Editing a nanobody against a RelE/StbE family toxin

The target is a bacterial type II toxin-antitoxin system mRNA interferase toxin of the RelE/StbE family.

Target sequence: MTASFTLRFRKQYQKLSKHRQAKFDKQLAFLLSNLRHPSLRAKKYDEAQDIWQARVDDDYRFYFKIQGDLYILLSIIPHPK

Starting nanobody, numbered sequentially rather than by an antibody scheme: QWQLVESGGGLVQAGGSLRLSCTASGFPDSIYFAGWYRQTAGNEREWVAFIGRGGGTSYADSVKGRFTISRDNAKNTVYLQMNSLKPEDTAVYYCAALERTITGDVVLVRFYWGQGTPVTVSS

This is the structural model for those sequences.
């Protein structure tokens, strides 16, 4: 499996603290090895657009699409309350 | 071609120690993000430990305090020091790594597996 970053995702990722970037890198390793890894809590977020949500940590989520063997990373933002 | 090669597996008595090594060959740079997984017969591969580019580490609850992941960037090698081994630690251990490629505006990240090194812990 391969991940591709959108420009929006790259900008959001670059603004994160180094600590949160490291937490995301760990979650990306889980995503690319096993979408069902429990730490991800991966689920369909928007059925109409086939957008998935997964966990970075308690405060942040990331969003992606799946196209064949490719994950397209769309955004990484604070978890709404 | 990028290749991950594990070594250091074998037979050890319960309470003993082993040190696993994983060397990346064909990579132009040091290992970016790497880790260890393990697999017992009939089960999925289980995550054991990760080490990030900044040296930050994380461990599965089942190995915390007993296993230590480390890296030697000069040798392009990641280690797993396994102490206080238990029969439950018997598995095939796999190295894993992320490769990040940046070409202009395009960022791609790929996941790689090693071939595995068997570890047997006897009672």
């Amino acid at each position: 499996m391969t991940a591709s970053f959108t420009l929006r995702f790259r900008k959001q990722y670059q603004k994160l603290s180094k600590h949160r970037q490291a937490k995301f890198d760990k979650q990306l390793a889980f995503l690319l090895s096993n979408l069902r890894h429990p730490s991800l809590r991966a689920k369909k977020y928007d059925e109409a657009q086939d957008i998935w949500q997964a966990r970075v940590d308690d405060d942040y989520r990331f969003y992606f699409k799946i196209q064949g063997d490719l994950y397209i990373l769309l955004s990484i933002i604070p978890h709404p309350k | 071609q990028w290749q991950l090669v594990e070594s250091g597996g074998g037979l050890v008595q319960a309470g003993g120690s082993l040190r696993l090594s994983c060397t990346a060959s064909g990579f132009p740079d040091s290992i970016y993000f790497a880790g260890w997984y393990r697999q017992t017969a009939g089960n999925e591969r289980e995550w054991v430990a990760f080490i990030g580019r900044g040296g930050g580490t994380s461990y599965a609850d089942s190995v915390k305090g007993r296993f230590t992941i480390s890296r030697d960037n000069a040798k392009n090698t990641v280690y797993l020091q396994m102490n206080s081994l238990k029969p439950e630690d018997t598995a095939v251990y796999y190295c894993a790594a992320l490769e990040r490629t940046i070409t202009g505006d395009v960022v791609l990240v790929r996941f790689y597996w090693g071939q595995g090194t068997p570890v047997t812990v006897s009672s």

All structures and binding outcomes here are computed predictions, untested by experiment.

Step 1. The starting nanobody, our first template, is changed by F50R and L108F, and what follows is a large predicted impairment of binding. In the template, Phe50 of CDR2 lies against the target's helical Lys26, Ala29 and Phe30, while Leu108 of CDR3 rests on its strand residues Thr2 and Ser4. The variant cannot be placed reliably, so its contacts are unknown. Arginine beside a lysine, or a bulky ring against the strand, could be responsible. Neither edit is kept.

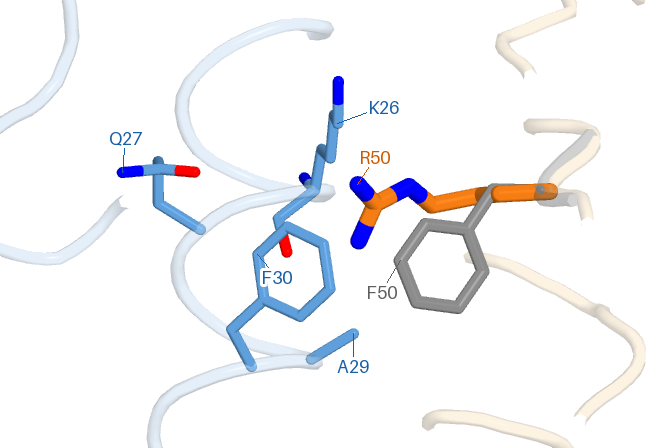
F50R laid onto the template's pose, with the old side chain gray, the new one orange, and target Lys26, Gln27, Ala29 and Phe30 blue. Dashes in these pictures mark polar contacts in a single prediction; a bond that most other predictions lack is treated as absent in the text.

Step 2. Predicted binding with Y32K and S58Y worsens. In CDR1, Tyr32 hydrogen-bonds to target Asp25, whereas lysine only grazes it despite the complementary charge. In CDR2, Tyr58 leans on target Lys26, which serine hardly reached, but the binder's Trp47 loses its contact with that lysine. The new ring may simply trade one contact for another while a hydrogen bond is lost. The template stays.

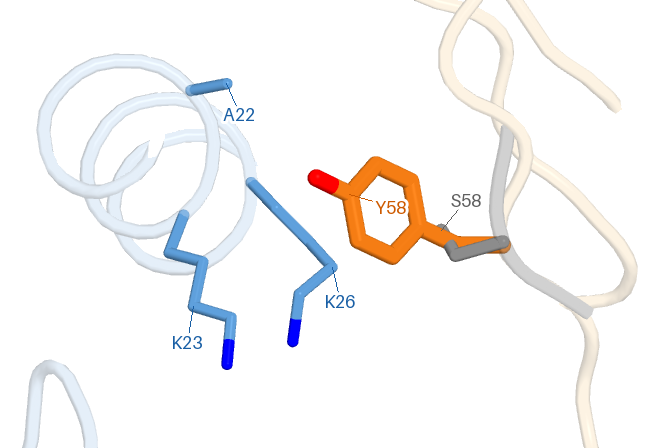
S58Y beside target Ala22, Lys23 and Lys26.

Step 3. Against the template, the pair G56I and I102V is predicted to win on binding. Gly56 in CDR2 has no lasting contact, while isoleucine reaches target Ala22, a small nonpolar residue that suits a hydrocarbon partner. In CDR3, position 102 goes from no stable contact to a faint touch on target Arg10. The added packing is a plausible explanation, although the edits are not separated. Both enter the template.

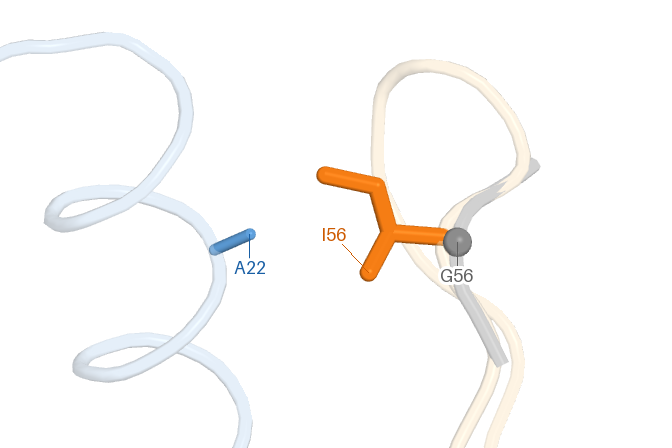
G56I beside target Ala22.

Step 4. Should F33Y and V109W be made, recognition of the target is expected to deteriorate sharply. Phe33 in CDR1 sits against target Asp25, Lys26 and Ala29. Val109 in CDR3 pairs its backbone with target Ala3 and fits its side chain against target Phe5 and Leu28. No trustworthy complex emerges for the variant. Tryptophan may be too large for the valine's space, though the added hydroxyl at 33 could also interfere. Both are dropped.

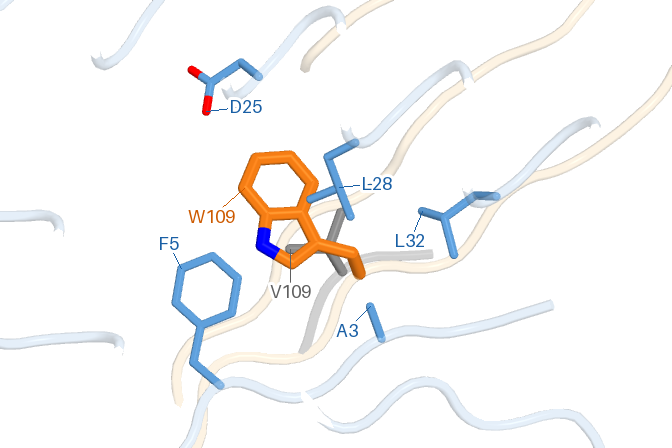
V109W among target Ala3, Phe5, Asp25, Leu28 and Leu32.

Step 5. It seems that F33K, R53Y and V107Q, placed in the template, are highly unfavorable to predicted binding. Besides replacing the Phe33 ring, they remove CDR2's Arg53, which now hydrogen-bonds to target Tyr13 and forms a salt bridge with target Asp25. They also put a polar amide where CDR3's Val107 nestles against target Phe5 and Arg10. The variant's position is too uncertain to show which change matters, and it is discarded.

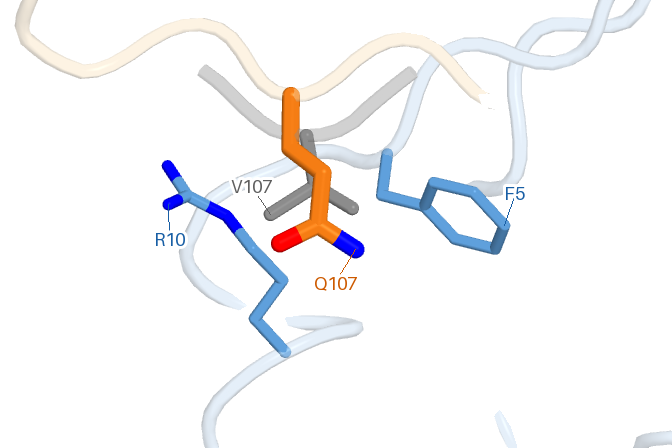
V107Q beside target Phe5 and Arg10.

Step 6. With F33E, S58E and D105W, binding is expected to decrease greatly relative to the template. Glu58 gains salt bridges to target Lys23 and Lys26, and CDR3's Trp105 makes a backbone hydrogen bond to target Arg10, which aspartate only skimmed. However, Glu33 puts a negative charge beside target Asp25, and the binder's Phe50 leaves target Ala29 and Phe30. Repulsion and lost nonpolar contact may outweigh the gains. The template is unchanged.

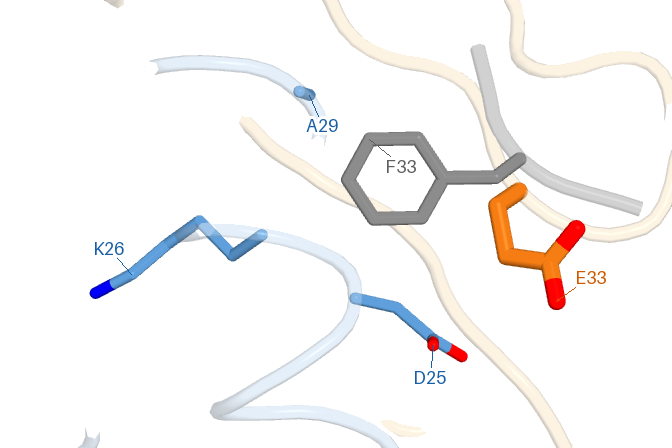
F33E beside target Asp25, Lys26 and Ala29.

Step 7. The binder is changed by A34M and S58Q, and what follows is a predicted enhancement of binding. Where Ser58 only brushed target Lys26, the longer glutamine lies against Lys26 and Ala22 and hydrogen-bonds to the Ala22 backbone. The binder's Ile56 also reaches target Lys18, although its framework residues Tyr37 and Trp113 let go of target Ser33. Position 34 in CDR1 has no persistent contact before or after, but could act indirectly. Both edits are carried forward.

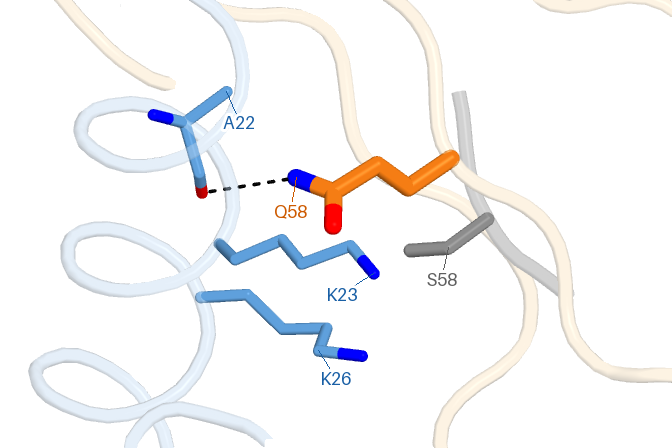
S58Q beside target Ala22, Lys23 and Lys26.

Step 8. Modelled binding with S30D, F33V and F111L improves. Val33 keeps the contact with target Asp25 but gives up Lys26, and CDR3's Leu111 keeps target Leu32 and Ser33 but gives up Ala29. Position 30 in CDR1 stays off the interface, while the binder's Tyr32 settles against Asp25. These contacts do not readily explain the gain, though smaller side chains might let the loops seat better. All three edits join the template.

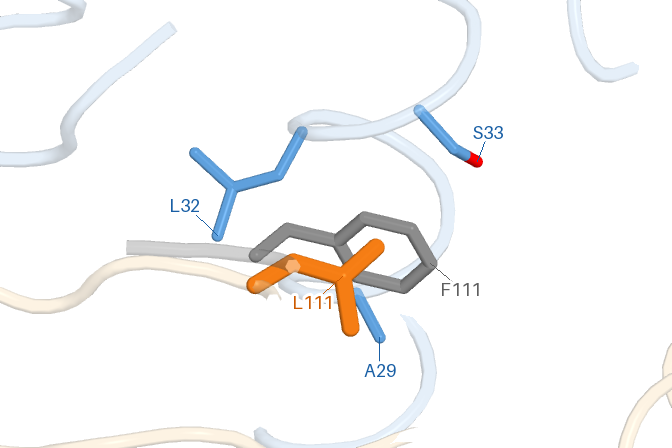
F111L beside target Ala29, Leu32 and Ser33.

Step 9. Against the template, the combination of D29H, T57A and Q58S likely loses heavily on predicted binding. Binder positions 29 in CDR1 and 57 in CDR2 make no sustained contact in either form. Returning to Ser58 removes the hydrogen bond and packing at target Ala22 and leaves only a glancing contact with target Lys26. That is the visible loss, although the other edits could alter loop shape. None is kept.

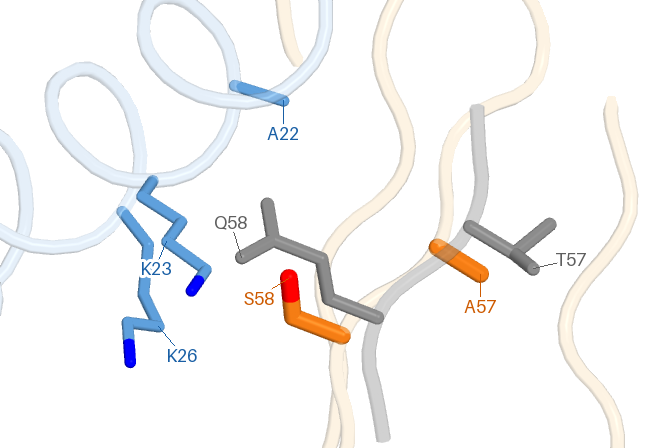
Q58S and T57A with target Ala22, Lys23 and Lys26.

Step 10. Should Q58S and L111F be made, recognition is predicted to deteriorate markedly. Phe111 regains target Ala29, and the framework's Glu44 adds a hydrogen bond to target Asn34, but Ser58 holds none of glutamine's contacts. Gains at one end of the target helix apparently fail to offset losses at the other, or the larger ring carries its own cost. The template stands.

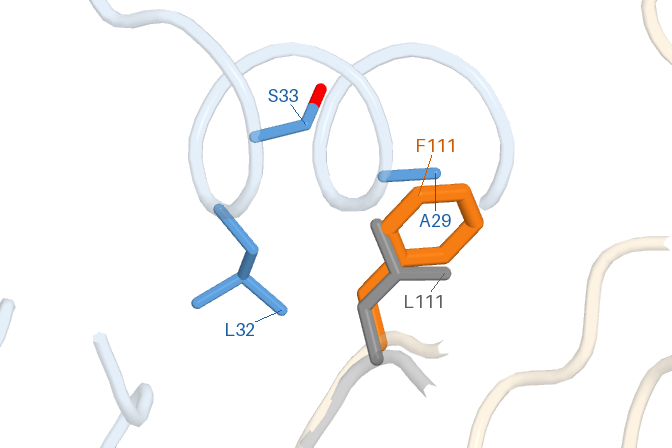
L111F beside target Ala29, Leu32 and Ser33.

Step 11. It seems that I56D and L108I are strongly unfavorable to computed binding. Ile56 rests on target Lys18 and Ala22, whereas aspartate scarcely meets Ala22 and forms no salt bridge with the lysine. Ile108 keeps leucine's contact with target Ser4 but loses Thr2, perhaps because it branches closer to the backbone. Both edits thin the packing, so either may contribute, and both are rejected.

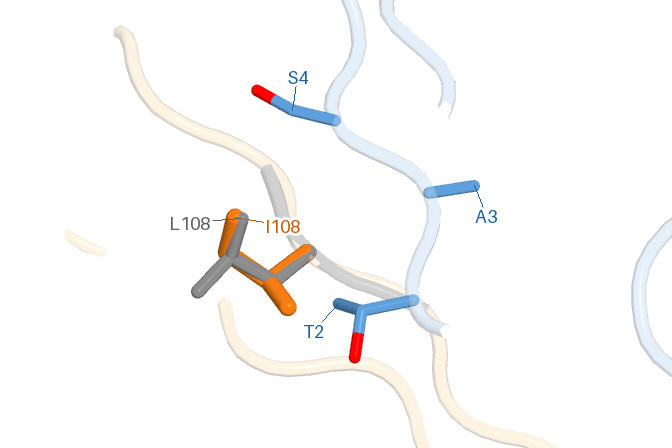
L108I beside target Thr2, Ala3 and Ser4.

Step 12. With Q58S and V107E, binding is expected to fall far below that of the template. Glu107 preserves valine's backbone pairing with target Phe5 and its packing on Phe5 and Arg10, and adds a salt bridge to that arginine. Yet the binder's Gly104 loses its backbone hydrogen bond to Arg10, and target Ala22 loses its hold on both Ile56 and residue 58. The salt bridge does not rescue this variant, but its own worth is obscured by Q58S. Neither edit stays.

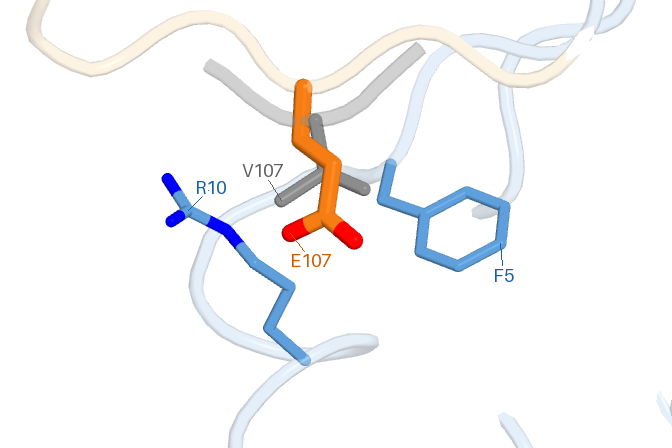
V107E beside target Phe5 and Arg10.

Step 13. The binder is changed by I56G, Q58S and L111F, and a severe impairment of predicted binding follows. All three restore starting residues. Gly56 and Ser58 all but abandon target Lys18, Ala22 and Lys26, while Phe111 again picks up target Ala29. As in step 10, this suggests that the ring's extra contact cannot replace CDR2's grip on the helix. The template is retained.

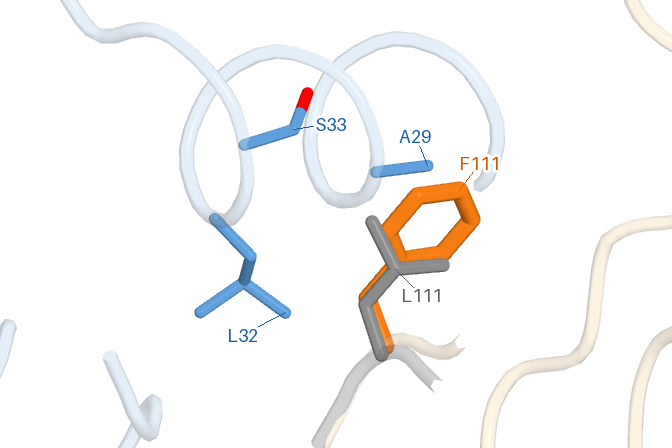
L111F with target Ala29, Leu32 and Ser33.

Step 14. Predicted binding with F50D and L111V holds about level. Phe50 lies on target Lys26 and Ala29, while aspartate only skims Lys26. Val111 keeps target Leu32 and exchanges Ser33 for Ala29. Binder residues 56, 58 and 104 also lose contacts, but the framework gains some: Glu44 meets target Asn34 and Pro38, and Arg45 makes a backbone hydrogen bond to target His37. These may compensate, and Phe50 appears replaceable in this setting. The tie leaves the template as it is.

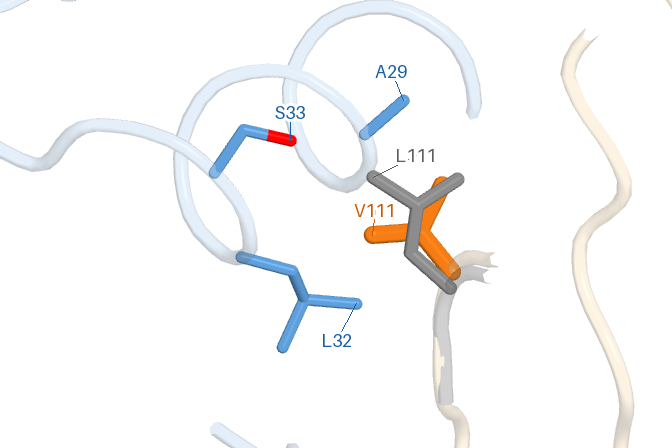
L111V beside target Ala29, Leu32 and Ser33.

Step 15. Against the template, L108D, R110G and L111V together are predicted to lose on binding by a wide margin. Asp108 swaps leucine's packing on target Thr2 and Ser4 for a hydrogen bond to Ser4. Gly110 gives up arginine's hydrogen bond and packing at Thr2, and Val111 rests only on target Leu32. Since L111V was part of the tie in step 14, a looser hold on the target strand is the likelier cause. The edits are set aside.

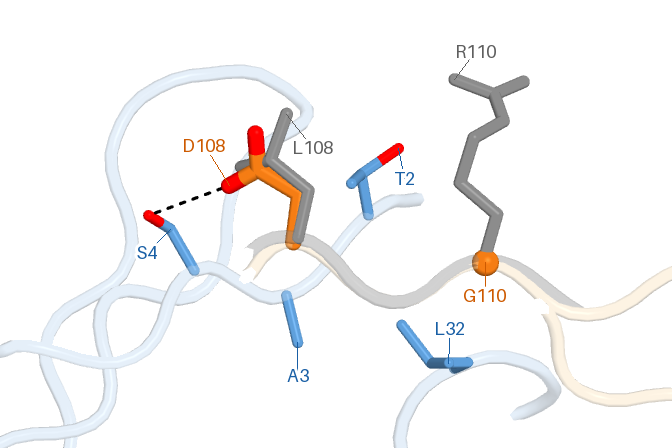
L108D and R110G with target Thr2, Ala3, Ser4 and Leu32.

Step 16. Should I56D and L108D be made, recognition is expected to deteriorate steeply. Asp108 still touches target Thr2 and hydrogen-bonds to Ser4, while Asp56 loses target Ala22 and hardly reaches Lys18. Both edits replace hydrocarbon with a short, charged group that is costly to withdraw from water, and the new hydrogen bond probably cannot repay that cost. Neither is adopted.

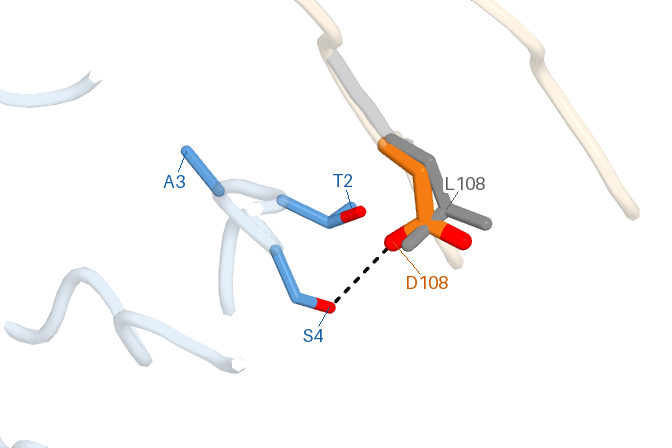
L108D beside target Thr2, Ala3 and Ser4.

Step 17. It seems that I56H, V107Y and V109I, placed in the template, are unfavorable to modelled binding. Tyr107 and Ile109 preserve the valines' backbone pairing with target Phe5 and Ala3, along with their side-chain partners. His56 keeps target Lys18 but not Ala22. Elsewhere, the binder's Tyr32, Gln58 and Gly104 lose contacts with target Asp25, Lys26 and Arg10, respectively, so the extra bulk may shift the fit. The template is kept.

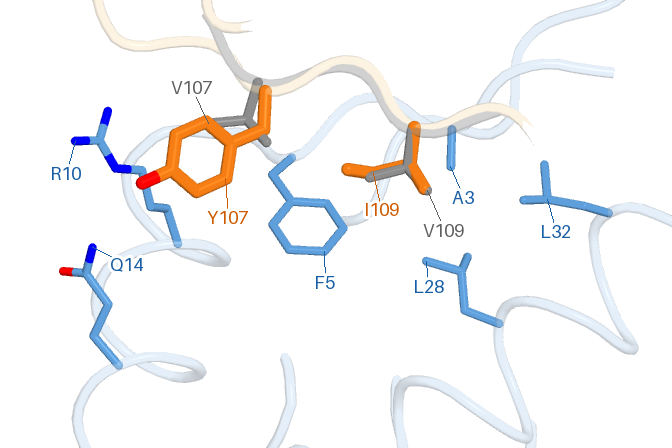
V109I and V107Y among target Ala3, Phe5, Arg10, Gln14, Leu28 and Leu32.

The best design overall is the template formed in step 8, carrying S30D, F33V, A34M, G56I, S58Q, I102V and F111L. Its predicted binding is far better than the starting nanobody's, and its interface is modelled with confidence.

Final sequence: QWQLVESGGGLVQAGGSLRLSCTASGFPDDIYVMGWYRQTAGNEREWVAFIGRGGITQYADSVKGRFTISRDNAKNTVYLQMNSLKPEDTAVYYCAALERTVTGDVVLVRLYWGQGTPVTVSS

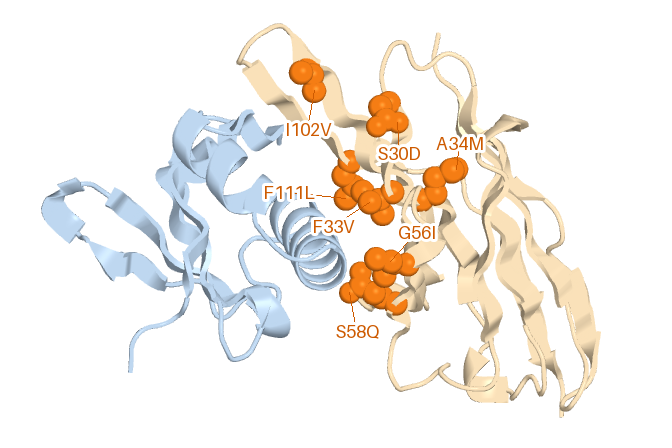
The whole final complex, with the target pale blue, the binder pale orange, and side chains that differ from the start as orange spheres.

The predictions favor a binder that holds both the target's N-terminal strand and its helical face from Lys18 to Ser33. On the strand, CDR3's Val107 and Val109 pair backbone to backbone with target Phe5 and Ala3 and supply compact nonpolar side chains. The binder's Leu108 covers target Thr2 and Ser4, and its Arg110 hydrogen-bonds to Thr2.

Along the helix, they favor a hydrophobic side chain at binder position 56, against target Lys18 and Ala22, and glutamine at 58, neutral and long enough to reach the Ala22 backbone. Modest aliphatic residues suffice at binder position 33, beside target Asp25, and at 111, beside target Leu32 and Ser33. The binder's Tyr32, Trp47, Phe50 and Leu98 complete this face, with some latitude at 50.

The predictions disfavor variants that shorten binder residue 58 to serine, put aspartate at 56 or 108, place a charge at 33, strip the side chain from 110, or add large rings at 107 to 109. Every edit came with others, so these preferences are inferences from combinations. Across them, a new salt bridge or hydrogen bond is no guarantee of better predicted binding when existing packing is lost alongside it.